Substitutions in a minibinder against a Rhodococcus response regulator

The target was a putative two-component response regulator from Rhodococcus.

Target sequence: MNYPTDHRAVPATVLVAAPDFESPFIARLRAADLNVKTGQAVPIQLSADSPDLVVLDARSPAVDGLRIVRALRAAESVPGIVVMGQFSPRDDNHTCAYFEAGVDDVIGDPVCAEEAVARVRALLRRIRASRVPTQPTTFEAISLSIVCTTVQMQDVRIRLTRTETDLLVVLAKNADRVVSRGQLLQTVWGFPTEAKNNVLNTCIYTLRRKLESHGAPHLIHTVRGVGFSLRTR

Starting binder sequence: SEIEEILEGVKEIIDKAEDEEIKRKLEEQYRKLKKDPKGLFSLKVTLMNIIAEADGDDMNETEKEVLKMLKELLERVEEVLAQQ

Co-folded model of the target and the binder:
Amino acid sequence: MNYPTDHRAVPATVLVAAPDFESPFIARLRAADLNVKTGQAVPIQLSADSPDLVVLDARSPAVDGLRIVRALRAAESVPGIVVMGQFSPRDDNHTCAYFEAGVDDVIGDPVCAEEAVARVRALLRRIRASRVPTQPTTFEAISLSIVCTTVQMQDVRIRLTRTETDLLVVLAKNADRVVSRGQLLQTVWGFPTEAKNNVLNTCIYTLRRKLESHGAPHLIHTVRGVGFSLRTR
Amino acid sequence: SEIEEILEGVKEIIDKAEDEEIKRKLEEQYRKLKKDPKGLFSLKVTLMNIIAEADGDDMNETEKEVLKMLKELLERVEEVLAQQ
Repeated sequence: MNYPTDHRAVPATVLVAAPDFESPFIARLRAADLNVKTGQAVPIQLSADSPDLVVLDARSPAVDGLRIVRALRAAESVPGIVVMGQFSPRDDNHTCAYFEAGVDDVIGDPVCAEEAVARVRALLRRIRASRVPTQPTTFEAISLSIVCTTVQMQDVRIRLTRTETDLLVVLAKNADRVVSRGQLLQTVWGFPTEAKNNVLNTCIYTLRRKLESHGAPHLIHTVRGVGFSLRTR
Repeated sequence: SEIEEILEGVKEIIDKAEDEEIKRKLEEQYRKLKKDPKGLFSLKVTLMNIIAEADGDDMNETEKEVLKMLKELLERVEEVLAQQ
């Protein structure tokens, strides 16, 4: 029994690493035409049959999600990582630690399943699109170049997540101009331009911190109420 | 205590800040942290988001001082969280 394959819509593969495989979230991902696998997110197992994205369900305290994320990033085995966790005032410092460990997004309770699936799909689109070889993106004012997820500045190499990379690329391609919050949300995350969430600010903070801790000047400027701009002044 | 020190830092910023959105966010975090020390993680995320928005061009002297206070408070929050 062979089905015709739609060559225009090869499904992306998402590994959902969760303690409970009967999650309604998994069912919704499958309904969104994604190839969903379940199992453990172990770097050795992933290197031979790597998914496009890992969704790590770290809402249970039994899950050592930070250790898993750090292992995945150290092995560079997965293009994207999204973590589902408890991001309320009663949580420990997991939210911040996950971003510092290199996740691309965090999904906390309560968020509706449609938003969660939309975030996963948006990240997948960017990951899949970036597999085509491209020329470096440059910001010549300080001899900065971006290749894949690596920023080169003089003698320094800075590793970014996919989401941080996409954000910096958009800003660099629009250097010295303001890119609106709505445009950044749509371009980098695929959200509607009127979407209301804090993922952009978190990514801006983390990206600034990575660049500045490696000796960059203050490059990413906030234009309050409007957006952000990459410039030296 | 360390939490009381952080609460004082939050209150100092609330008193100094001119931006009503910054005040509102920090007042909410102050109340949460005062009730439950685990609110410290929510404060960290809130500070990250405020700093990203506030660190812009054409800041007056008060805004520059508030931004410096926000960054210092975040460093202190990170230190306390690392000890736990």

All structures and effects on binding described here were computed, not measured.

The first trial was N49→Q, and the modelled variant appeared to be a stronger binder. On the binder's third helix, glutamine kept asparagine's contacts, lying against the target's N198 and N201 and hydrogen bonding to T202 and, through backbone, to N201. Binder E53 also gained a hydrogen bond to the backbone of target G225. The longer amide may have fitted this polar patch more comfortably. This variant became the baseline.

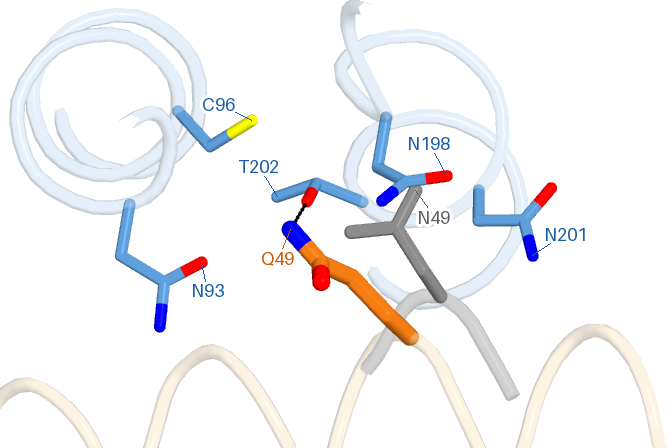
N49→Q near target N198, N201 and T202, with the old side chain gray, the new one orange and target residues blue. Only one of the repeated predictions is pictured each time, with dashes for its possible hydrogen bonds; the text counts only contacts that most of the models share.

Q49→L with E53→R was a large predicted setback. The complex could not be modelled reliably, so the new contacts were unknown. Leucine removed the amide that bonded to target T202, while arginine put a positive charge where E53 had paired with target R181. Either could have been responsible.

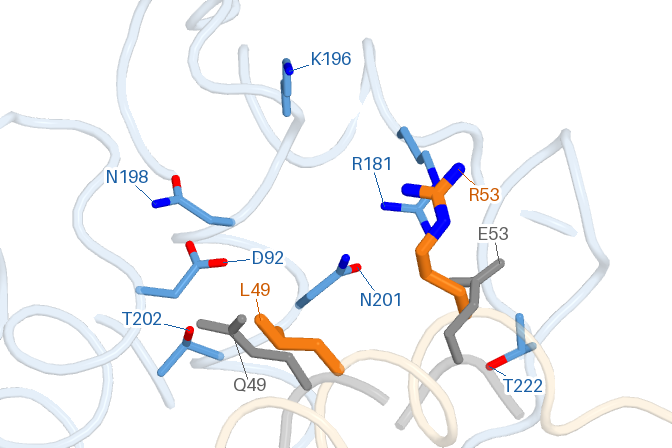
Q49→L and E53→R, with target residues including R181, N201 and T202.

E78→Q, on the fourth helix, was predicted to bind more weakly than the baseline. Glutamate had formed a salt bridge with target R209, whereas neutral glutamine only grazed target Y205. Losing that charge pair was the likely cost.

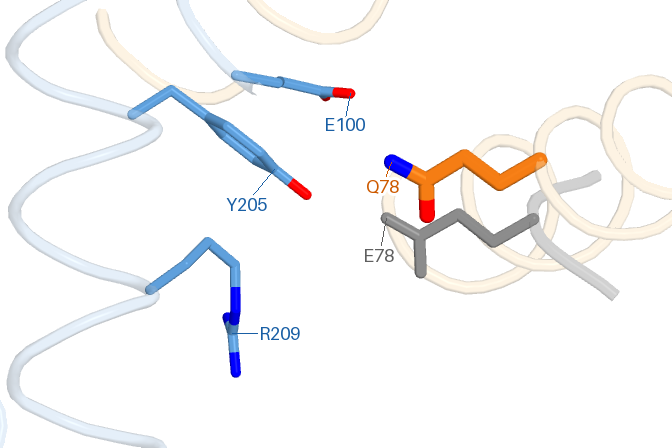
E78→Q beside target E100, Y205 and R209.

D55→E, in the loop after the third helix, left predicted affinity about where it was. Aspartate had only brushed the target's R208, H218 and T222. The longer glutamate reached R208 for a salt bridge and rested against H218, but these contacts brought no evident benefit, and the baseline kept D55.

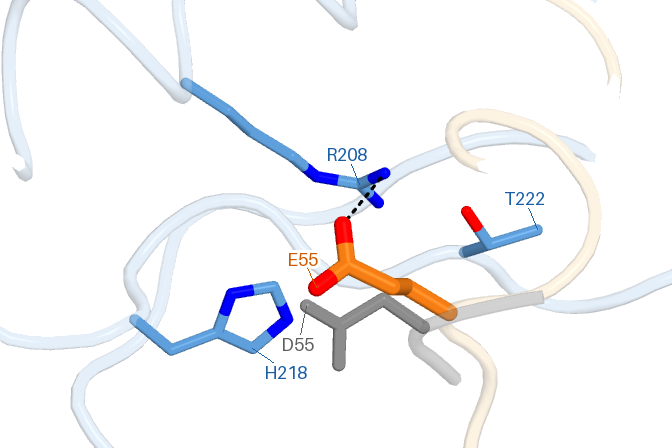
D55→E beside target R208, H218 and T222.

With Q49→Y, computed affinity fell sharply. Tyrosine still lay against target N198 and N201, but the hydrogen bond to T202 disappeared, as did the one from binder E53 to target G225. A rigid ring probably fitted poorly in a space that accommodated either amide.

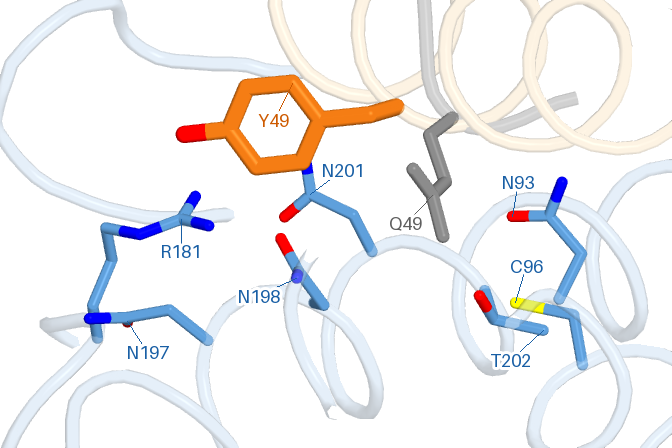
Q49→Y among target residues including N198, N201 and T202.

The A52→H variant looked like a far weaker binder in the modelling. Alanine, on the third helix, had nestled against the target's N201, I204 and Y205, with backbone hydrogen bonds to R208 and T222. Histidine yielded no trustworthy placement of the binder, perhaps because its ring was too large for that spot.

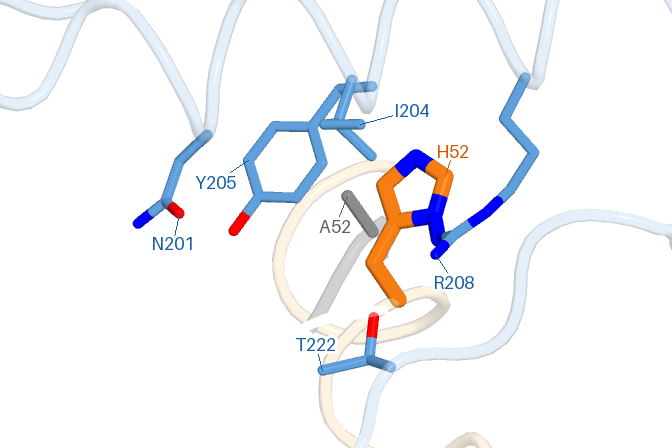
A52→H with target N201, I204, Y205, R208 and T222.

A52→M was also a major setback in the predictions. Methionine kept alanine's packing partners and reached target F228, but the backbone bond to R208 was lost, and binder Q49 let go of target N201 and its bond to T202. Even a flexible side chain seemed to crowd the helix out of its close fit.

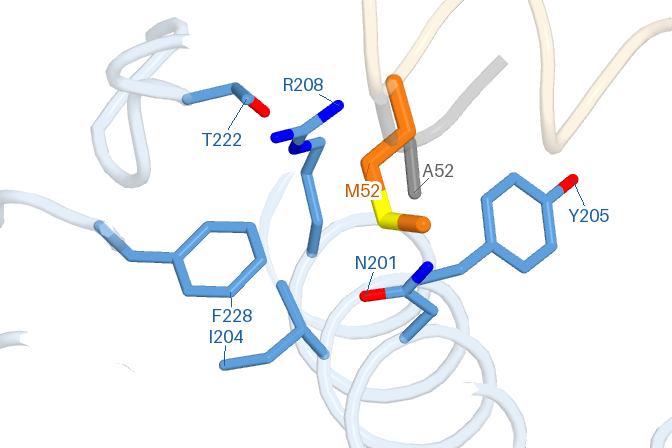
A52→M with target N201, I204, Y205 and F228.

L74→M with E78→P, both on the fourth helix, was predicted to bind about as well as the baseline and was not kept. Methionine covered target Y205 as leucine had. Proline gave up the R209 salt bridge, and binder K44 and Q49 lost their bonds to target E100 and T202. Meanwhile, binder F41 and L81 picked up target H94 and R70. That packing may have compensated, so the R209 pairing looked useful but dispensable.

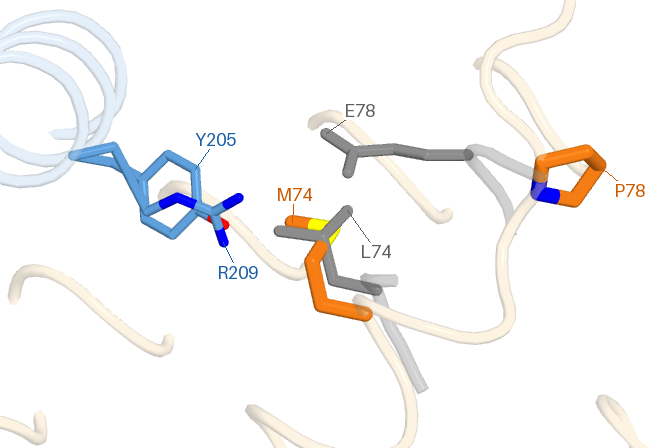
L74→M and E78→P near target Y205 and R209.

I51→F with A54→W, toward the end of the third helix, weakened predicted affinity. Phenylalanine stayed on target Y205 and added a backbone bond to R208, while tryptophan leaned on target R224 in place of alanine's backbone bond. Binder D19 gained a salt bridge to R224, but A52 lost its hold on target I204 and R208. The added bulk may have unsettled A52, though neither substitution was tried alone.

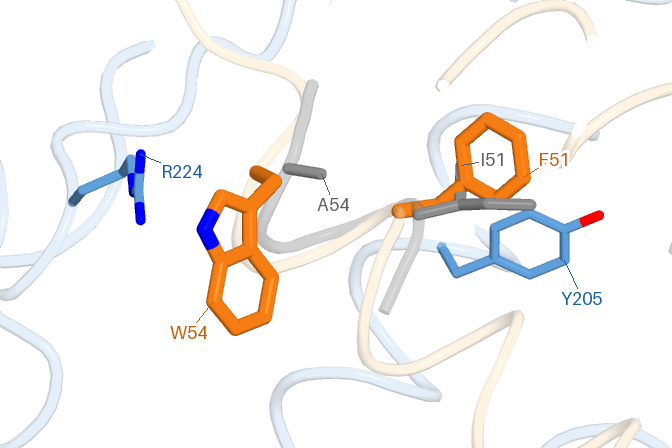
I51→F and A54→W near target Y205 and R224.

For A52→Y, computed affinity dropped steeply. Tyrosine left the target's N201 and I204, lay against Y205 and R208, and hydrogen bonded to E212. The binder shifted, drawing Q49 away from target N198 and N201. As with histidine and methionine, the likeliest explanation was lack of room.

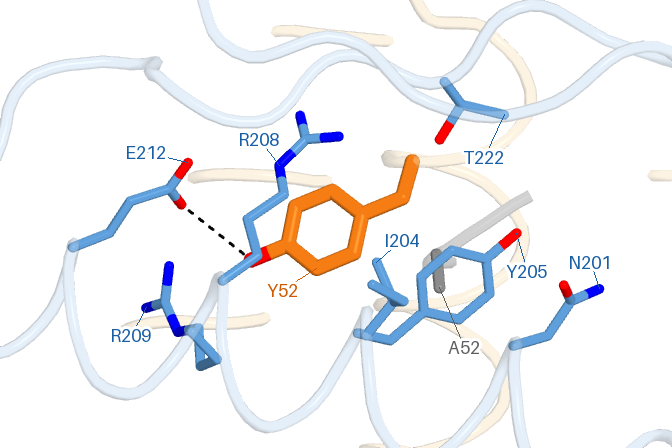
A52→Y among target residues including I204, Y205, R208 and E212.

V45→M with D55→E emerged from the modelling as a stronger binder. On the third helix, methionine touched the same target residues as valine, N93, C96 and A97, and E55 again reached R208 and H218. Binder K32 gained a salt bridge with target D91, and Q49 settled against T202, although E53 lost its bond to G225. Since D55→E alone had been neutral, methionine probably drove the gain, alone or in concert with it, perhaps by filling its patch more fully. Both substitutions entered the baseline.

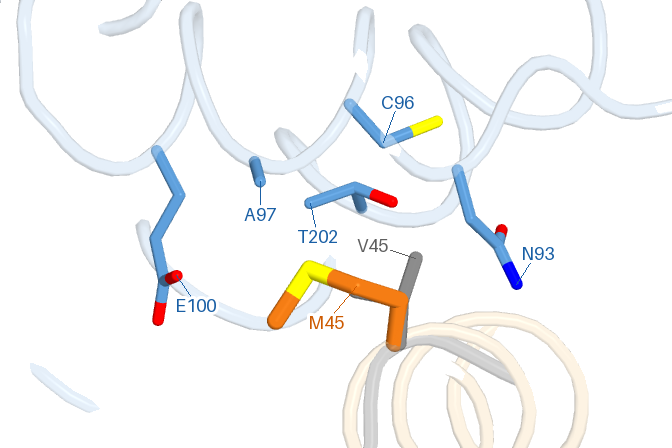
V45→M beside target N93, C96 and A97.

A54→V with E63→F was a neutral change in the predictions and was not kept. Valine, like alanine, scarcely reached target R224. On the fourth helix, phenylalanine gave up E63's salt bridge to that arginine, but binder D19 formed one instead, which may have covered the loss.

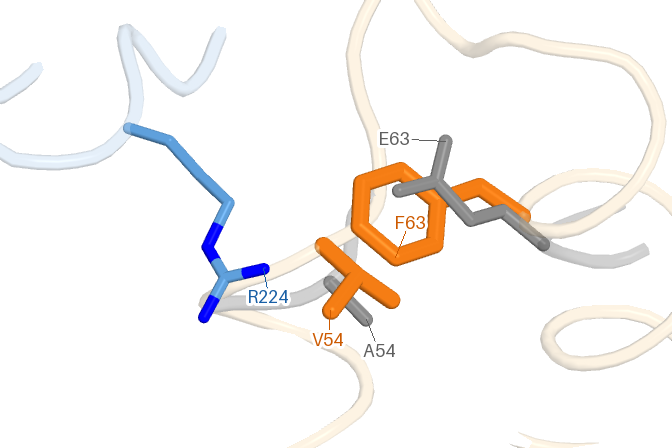
A54→V and E63→F near target R224.

E55→K with E78→Q was predicted to bind far more weakly than the baseline, and no dependable complex emerged. The pair removed the acids that had bridged to target R208 and R209. E78→Q had already been costly alone, and lysine may have added repulsion from R208, but their shares could not be separated.

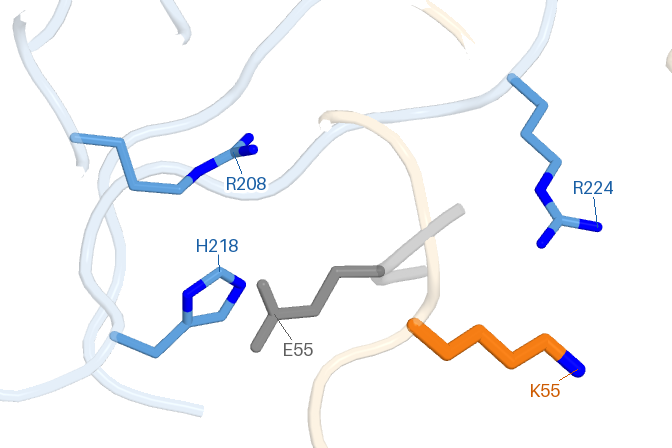
E55→K with target R208, H218 and R224.

E55→R on its own greatly weakened predicted affinity. Arginine found a salt bridge with target E212 and hydrogen bonds with H218 and T222, but it sat close to the positive R208, formerly glutamate's partner. Binder K32 also lost target D91. Repulsion apparently outweighed the new bonds, which would fit the lysine result too.

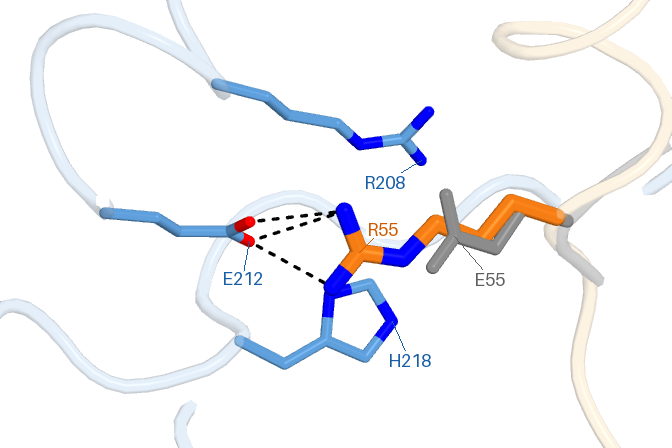
E55→R beside target R208, E212 and H218.

With E63→Q, computed affinity was essentially maintained. The salt bridge to target R224 vanished, and glutamine found no lasting partner. Together with the phenylalanine trial, this suggested that the bridge contributed little. The baseline stayed as it was.

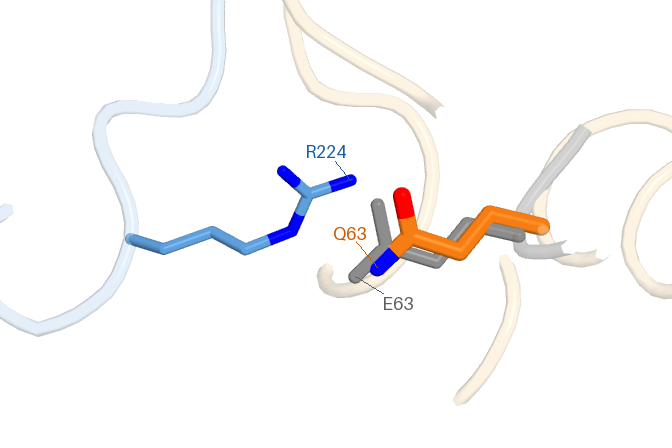
E63→Q near target R224.

The best design carried V45→M, N49→Q and D55→E. It was predicted to bind far better than the starting design, with a confidently modelled interface.

Final binder sequence: SEIEEILEGVKEIIDKAEDEEIKRKLEEQYRKLKKDPKGLFSLKMTLMQIIAEAEGDDMNETEKEVLKMLKELLERVEEVLAQQ

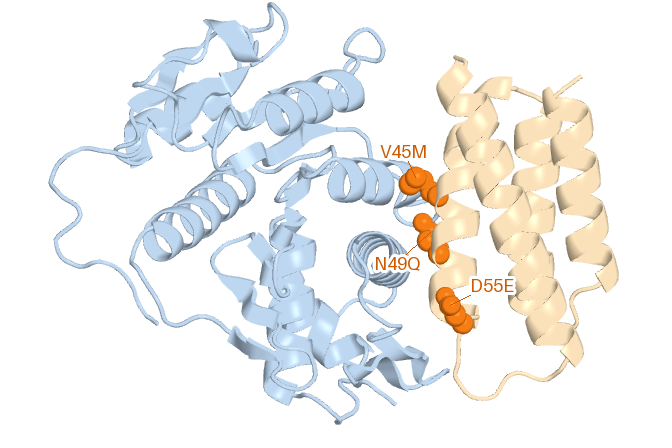
The final complex, with the target pale blue, the binder pale orange and side chains that differ from the start as orange spheres.

For this target, the predictions favored a closely seated third helix. Binder position 52 needed to stay small against the target's N201, I204 and Y205, with alanine far ahead of every larger residue tried. Position 49 did best with a flexible amide, glutamine, among the target's N198, N201 and T202. At position 45, methionine alongside E55 was preferred over the target's N93, C96 and A97. The binder's hydrophobic M48, I51 and L74 covered target Y205.

Around that core, the predictions favored acids facing the target's arginines: aspartate or glutamate at 55 near R208, and glutamate over glutamine at 78 near R209. Binder E53 paired with target R181, though it was never changed alone, while the charge at 63 appeared optional. The substitutions to avoid were bulk at 52, tyrosine at 49 and positive charge at 55, and the pairings of L49 with R53 and F51 with W54 were also disfavored.